Designing a minibinder for the asparagus coilin N-terminal domain

A phenylalanine on one of the target's strands, where separate binder helices converge, is the landmark of this site. The target is a coilin N-terminal domain-containing protein from Asparagus officinalis, and the binder is a three-helix minibinder of 64 residues. Every structure and binding effect here is inferred by computation, and none is measured.

Target sequence: MEDPLRVRVVLDDRKMLTKSQRSEGLKHCWILLRPEIATISDLALLVYRSFNLQRSCPNGLLLSMDGFVLPPFESTCVLKDKDTIRVEHYCIALIF

Starting design: SPPTPGDEALFQAQSRLFLAMFRAMSDAELEAKIRELEIDAAQGSRSAAVYIRELRKILAERRQ

Co-folded model of the target and the binder:
């Protein structure tokens, strides 16, 4: 009975997206959370690839919700439909 | 540009590093962080609650 979850990603860093991507409104996007996306790390990788962030974010991404970084080893089962997830370039200071 | 196999390795390494950083915290550091997060969790932050759960698991493992 479970429908796939939809999460809204917010690509918060101005230099994260290209001018073309920003003009298409990709700063705020819905992502369908398919079953193979089991961990927060898997979701981060999906975003990284879907938005071609390798150049702008060479050290990877941090995902956060409610102002806290979501541990990448954590299950996506902690997410609910229509949760908003902030995406930032990897910075260890944001963890603490 | 197309994704590479290195992308998967990057995110796996970051996941392992994140967990190792949690496990490197002292009991005092873990307890202090939990107290800080409890304010946000009481206000309804689900991500703060997830953090608290993970930090408490580490403390429990250390006590037996």
């Amino acid at each position: 009975m479970e429908d796939p979850l939809r999460v809204r990603v917010v690509l918060d860093d101005r230099k994260m997206l290209t001018k073309s991507q920003r003009s298409e409104g990709l700063k705020h996007c819905w992502i369908l959370l398919r079953p193979e996306i089991a961990t927060i790390s898997d979701l981060a990788l999906l975003v990284y690839r879907s938005f071609n962030l390798q150049r702008s974010c060479p050290n990877g991404l941090l995902l956060s919700m409610d102002g806290f970084v979501l541990p990448p080893f954590e299950s996506t089962c902690v997410l609910k439909d229509k949760d908003t997830i902030r995406v930032e370039h990897y910075c260890i200071a944001l963890i603490f | 540009s197309p994704p590479t196999p290195g992308d998967e390795a990057l995110f796996q390494a970051q996941s392992r590093l994140f967990l190792a950083m949690f496990r490197a915290m002292s009991d005092a550091e873990l307890e202090a962080k939990i107290r800080e997060l409890e304010i946000d969790a009481a206000q309804g932050s689900r991500s703060a609650a997830v953090y608290i759960r993970e930090l408490r698991k580490i403390l429990a493992e250390r006590r037996q």

That phenylalanine is the target's F68, met by binder helices 2 and 3. Binder helix 1 runs from the target helix bearing L45 and Y48 to the target loop of P71, P72 and F73. Each trial starts from the best design so far and is compared with it.

Q: In helix 2, the binder's D40 rests against the target's F68. What does D40L do?

A: Predicted affinity falls. The binder adopts a different pose, with the leucine against the target's A38 and S75. A new hydrophobic side chain here may favor a competing placement.

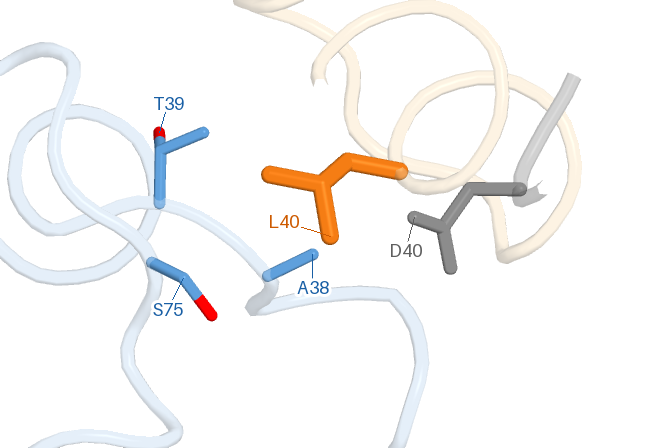
D40L near target A38, T39 and S75, with the old binder laid onto the new pose, the old side chain gray, the new one orange and target residues blue. Each close-up shows one of several predicted models, with close polar atoms joined by dashes; the text counts only contacts that most of the models share.

Q: In binder helix 1, L10 touches target N59, while F11 sits among target A44, L45, Y48, G60 and L61. How does L10Y+F11Q fare?

A: The pair is predicted to weaken binding greatly, and the binder can no longer be placed reliably. Polar glutamine probably suits this largely nonpolar pocket poorly, though the bulkier tyrosine may contribute.

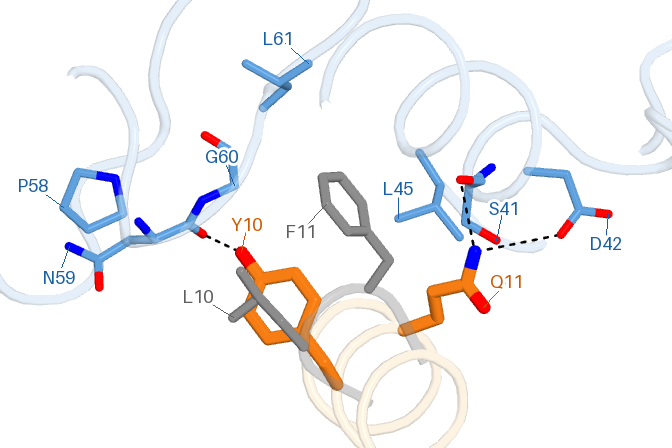
L10Y+F11Q beside target S41, L45, N59 and L61.

Q: The binder's M21, in helix 1, lies against target I95 and F96. What comes of M21I?

A: Predicted affinity holds about level, and the change is not kept. Isoleucine touches target I92 and F96, and binder D7 gains a salt bridge to target R49. One hydrophobic contact seems to replace another.

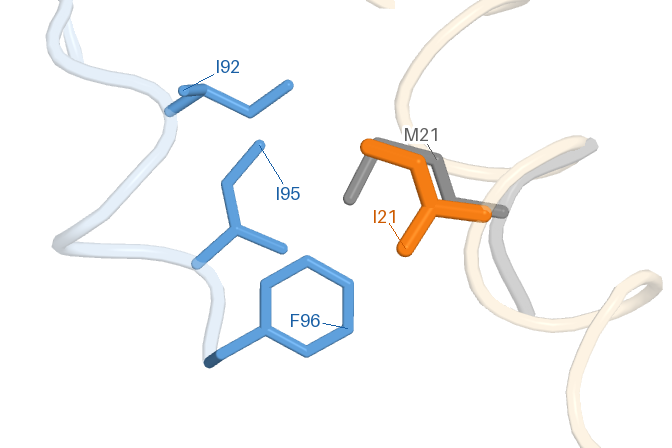
M21I with target I92, I95 and F96.

Q: Binder F11 occupies the pocket by target L45, and Y51 in helix 3 contacts target F68, V69 and P71, hydrogen bonding to the V69 backbone. What about F11M+Y51L?

A: Predicted affinity falls sharply, with no dependable bound arrangement. The smaller side chains probably cannot replace the broad aromatic surfaces, but the trial does not separate the two losses.

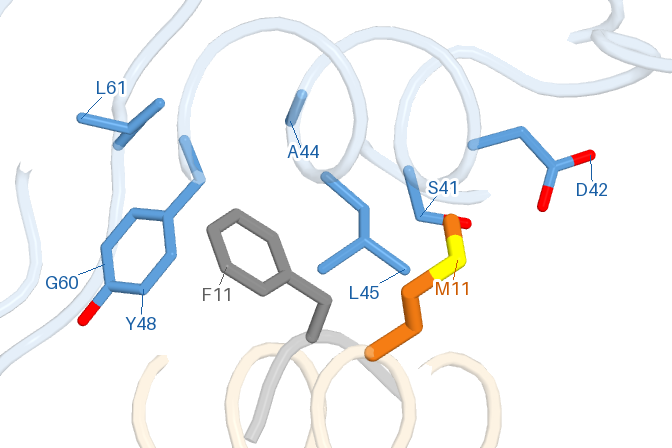
F11M among target A44, L45, Y48 and L61.

Q: In binder helix 1, E8 touches target L45 and forms a salt bridge with R49, while F18 nestles against target V69, P71, P72 and I95. What follows from E8Q+F18L?

A: Binding is predicted to weaken greatly, and the pose becomes uncertain. Removing the charge, removing the ring or both could be responsible.

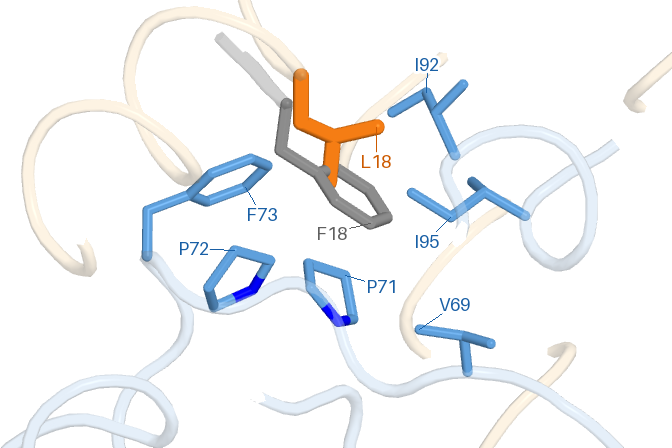
F18L facing target V69, P71, P72 and I95.

Q: Binder K33, in helix 2, grazes target F96, and S45, in a binder loop, brushes target D66 and F68. What does K33E+S45R bring?

A: Predicted affinity falls. The arginine settles against target D66 without a salt bridge, and the glutamate has no lasting target contact. These small shifts do not explain the decline.

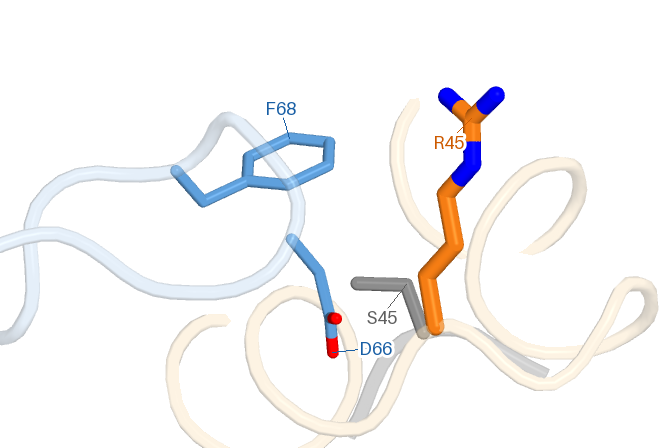
S45R next to target D66 and F68.

Q: In binder helix 1, S15 touches target P72 and hydrogen bonds to the F73 backbone, while M21 meets target I95 and F96. How does S15A+M21K fare?

A: It is predicted to strengthen binding and becomes the best design so far. Alanine keeps the P72 contact, lysine has no steady partner, and binder D7 gains a salt bridge to target R49. Alanine favors helices and may suit the nonpolar proline ring, though neither change is tested alone.

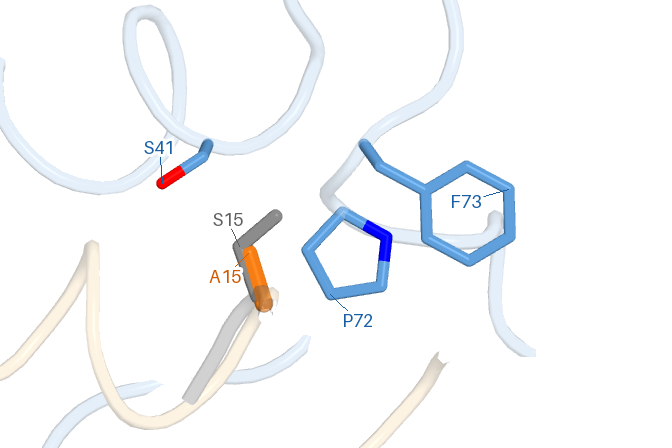
S15A with target S41, P72 and F73.

Q: In binder helix 3, R53 forms a salt bridge with target E74, while E54 touches target F73 and the like-charged E74. What happens with R53G+E54Y?

A: Binding is predicted to weaken. Tyrosine stays against F73, but the salt bridge disappears, as do backbone hydrogen bonds to target S41 and D66. These losses, and glycine's tendency to loosen helices, may outweigh any relief from repulsion.

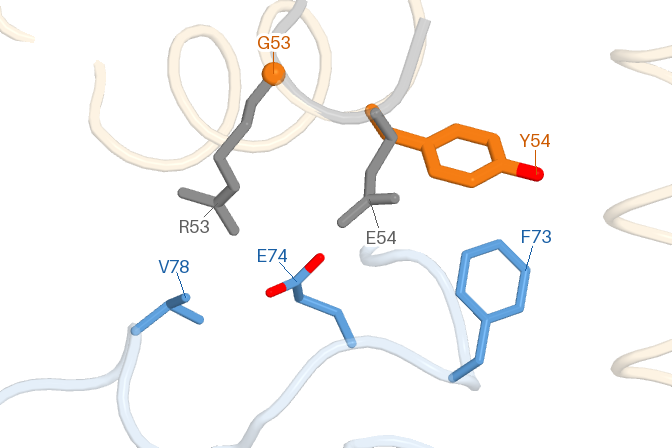
R53G+E54Y near target F73, E74 and V78.

Q: The binder's D40 still leans on target F68. What does D40K do?

A: Predicted affinity is essentially unchanged, so aspartate stays. Lysine keeps the F68 contact. Given the leucine result, being polar seems to matter more here than the sign of the charge.

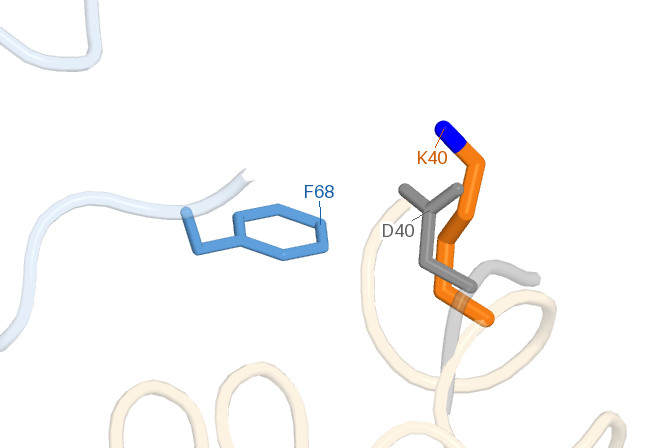
D40K beside target F68.

Q: The binder's terminal S1 hydrogen bonds to target R49, and its V50, in helix 3, touches target P71, E74 and V78. What about S1A+V50A?

A: Predicted affinity falls steeply. Binder A1 has no stable contact, A50 reaches only target E74, and binder D7 loses its salt bridge. A gap under helix 3, a released terminus or both may be the cause.

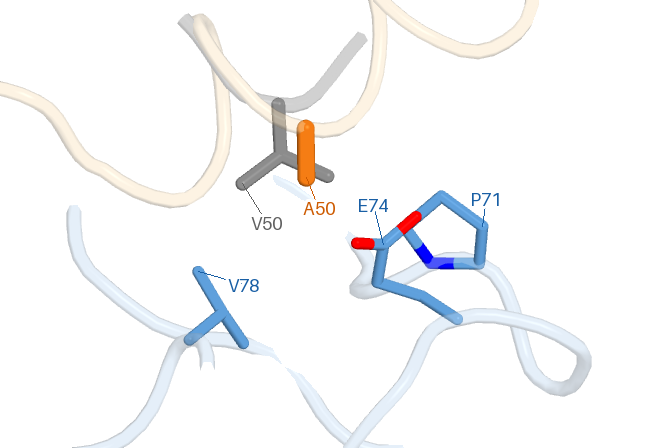
V50A with target P71, E74 and V78.

Q: Near the binder's terminus, P2 makes a backbone hydrogen bond to target R49, while binder F18 now contacts target L62, V69, P71, P72, F73 and I95. What comes of P2L+F18D?

A: The changes are predicted to weaken binding severely, leaving no trustworthy pose. Burying aspartate's charge in a hydrophobic patch is a likely cost, although the proline change may add to it.

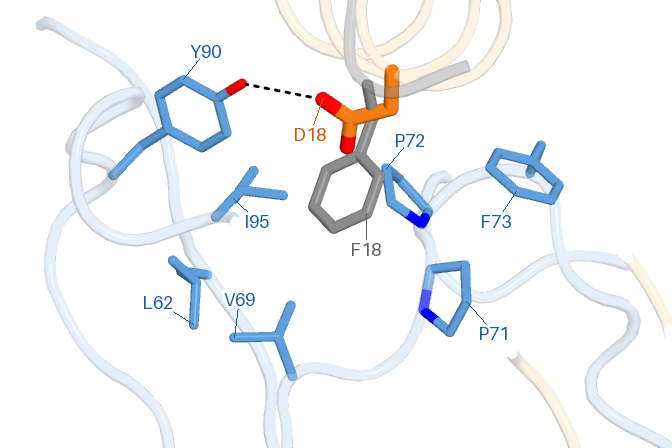
F18D among target L62, V69, P71, F73 and I95.

Q: Binder F18 covers that same patch. R46, in helix 3, lies along target M65 and K80, hydrogen bonds with D66 and V78, and forms a salt bridge with D83. How does F18L+R46M fare?

A: Predicted affinity falls a long way, and the binder's position is unresolved. Methionine cannot reproduce arginine's charge pairing. Every trial replacing F18 goes badly, which suggests the ring matters, but each includes a second change.

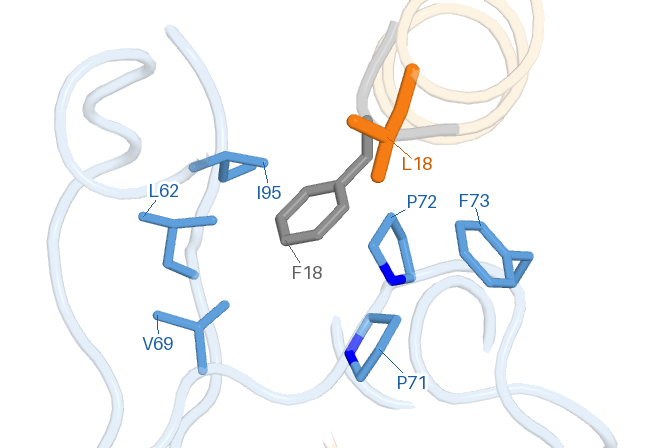
F18L with target L62, V69, P71, P72 and F73.

Q: In binder helix 1, Q14 hydrogen bonds to the target's N59 backbone and touches Y90, while L19 meets target F73. What follows from Q14S+L19F?

A: The pair is predicted to weaken binding. Serine keeps Y90 but loses the hydrogen bond, probably for lack of reach. Phenylalanine adds target P71, yet binder F22 and V50 lose target F73 and V78 respectively, so its bulk may displace neighbors.

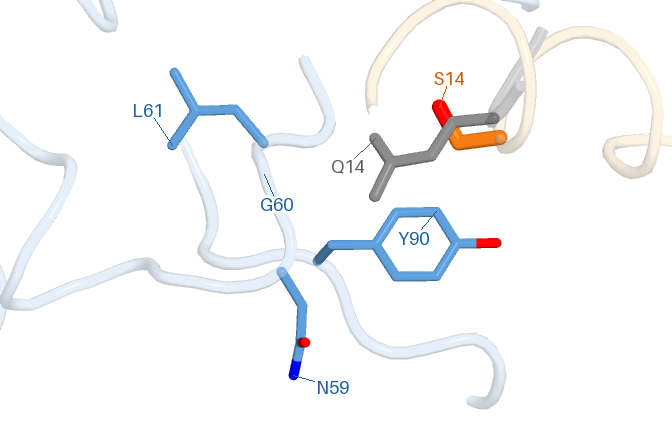
Q14S near target N59, G60, L61 and Y90.

Q: Binder K33 now rests on target F96, and S47, in helix 3, touches target F68 and hydrogen bonds to the M65 backbone. What does K33R+S47V bring?

A: Predicted affinity rises, and both changes carry forward. Arginine keeps F96, while valine fits against target M65, F68 and L70. Better hydrophobic packing plausibly outweighs the lost hydrogen bonds to target M65, S41 and D66, though arginine may share the credit.

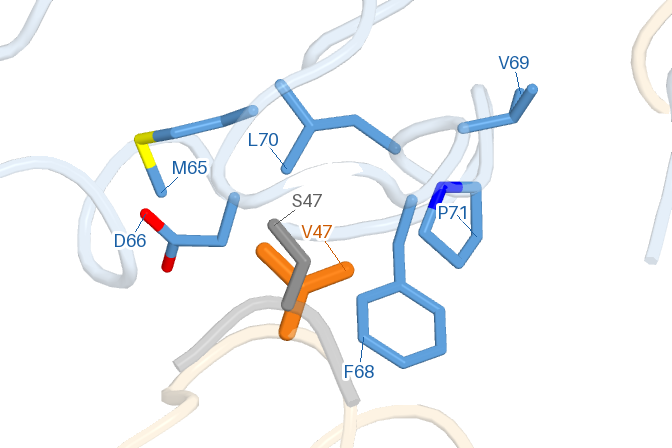
S47V among target M65, D66, F68 and L70.

Q: The binder's F22, in helix 1, now lies against target F96. What happens with F22Y?

A: It is predicted to strengthen binding and joins the best design so far. Tyrosine itself holds no steady target contact. Binder K21 now touches F96 and hydrogen bonds to the target's I95 backbone, while binder S1 moves from target R49 to N52. The benefit may be indirect, and its cause is unclear.

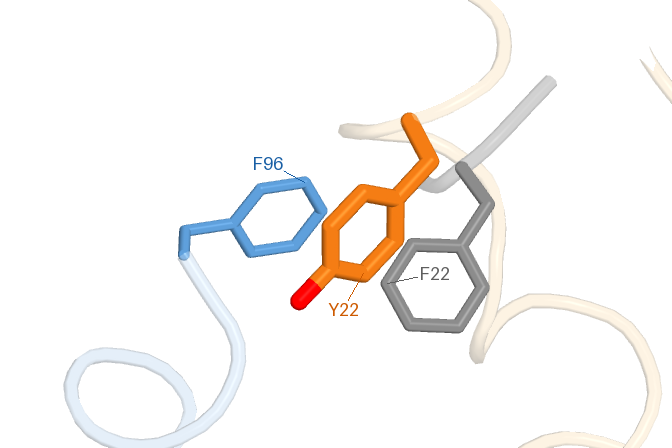
F22Y with target F96.

Q: Binder D7, in helix 1, sits against target Y48. What does D7E do?

A: Predicted affinity stays about the same, and aspartate remains. The longer glutamate keeps Y48, forms a salt bridge with target R49 and hydrogen bonds to target Q54. Losses elsewhere, including binder K21's contact with F96, may cancel those gains.

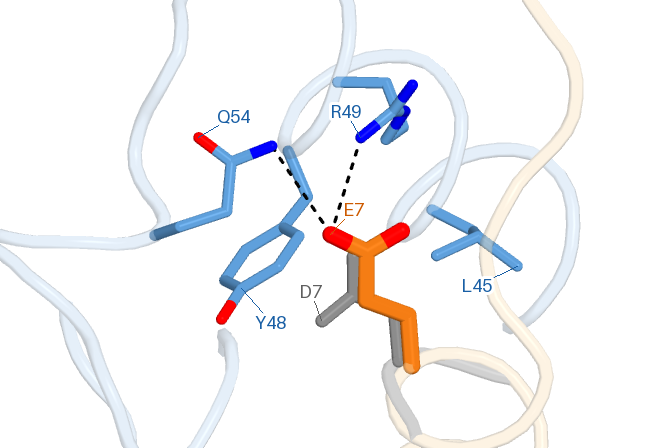
D7E beside target L45, Y48, R49 and Q54.

Q: Binder E8 now only skims target L45, and A48, in helix 3, abuts target F68. How does E8K+A48L fare?

A: Predicted affinity falls sharply. Both positions keep their contacts, but binder L37 and D40 lose F68. Leucine may wedge helix 2 away from that ring, and lysine may repel target R49.

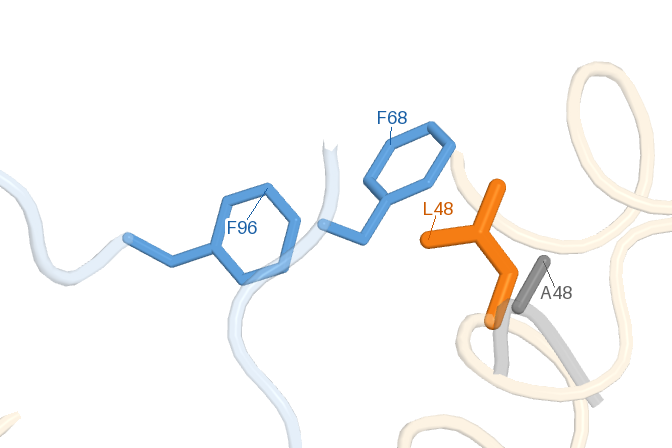
A48L near target F68 and F96.

The overall best design carries S15A+M21K+F22Y+K33R+S47V. Its predicted affinity is far above that of the start, and its interface is modelled with confidence.

Final design: SPPTPGDEALFQAQARLFLAKYRAMSDAELEARIRELEIDAAQGSRVAAVYIRELRKILAERRQ

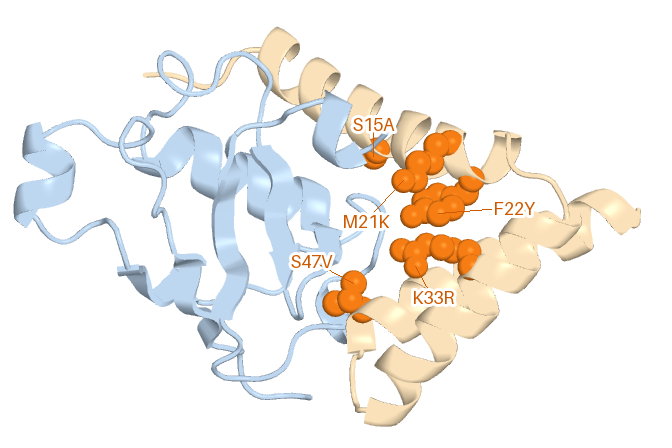
The whole final complex, with the target pale blue, the binder pale orange and side chains that differ from the start as orange spheres.

The predictions favor an aromatic core on the binder: F11 in the pocket by target L45 and Y48, F18 against target P71 and P72, and Y51 beside target F68 and V69. In binder helix 3, they favor valines at 47 and 50, a small alanine at 48, and arginines at 46 and 53 to pair with target D83 and E74. Most of this evidence comes from paired changes, so individual roles are inferred.

Around that core, the favored binder has glutamine at 14, alanine at 15, lysine at 21, tyrosine at 22, arginine at 33 and a polar residue of either charge at 40. The predictions argue against shrinking the aromatic anchors or making them polar, placing glycine at 53, and adding leucine at 40 or 48 beside the target's F68.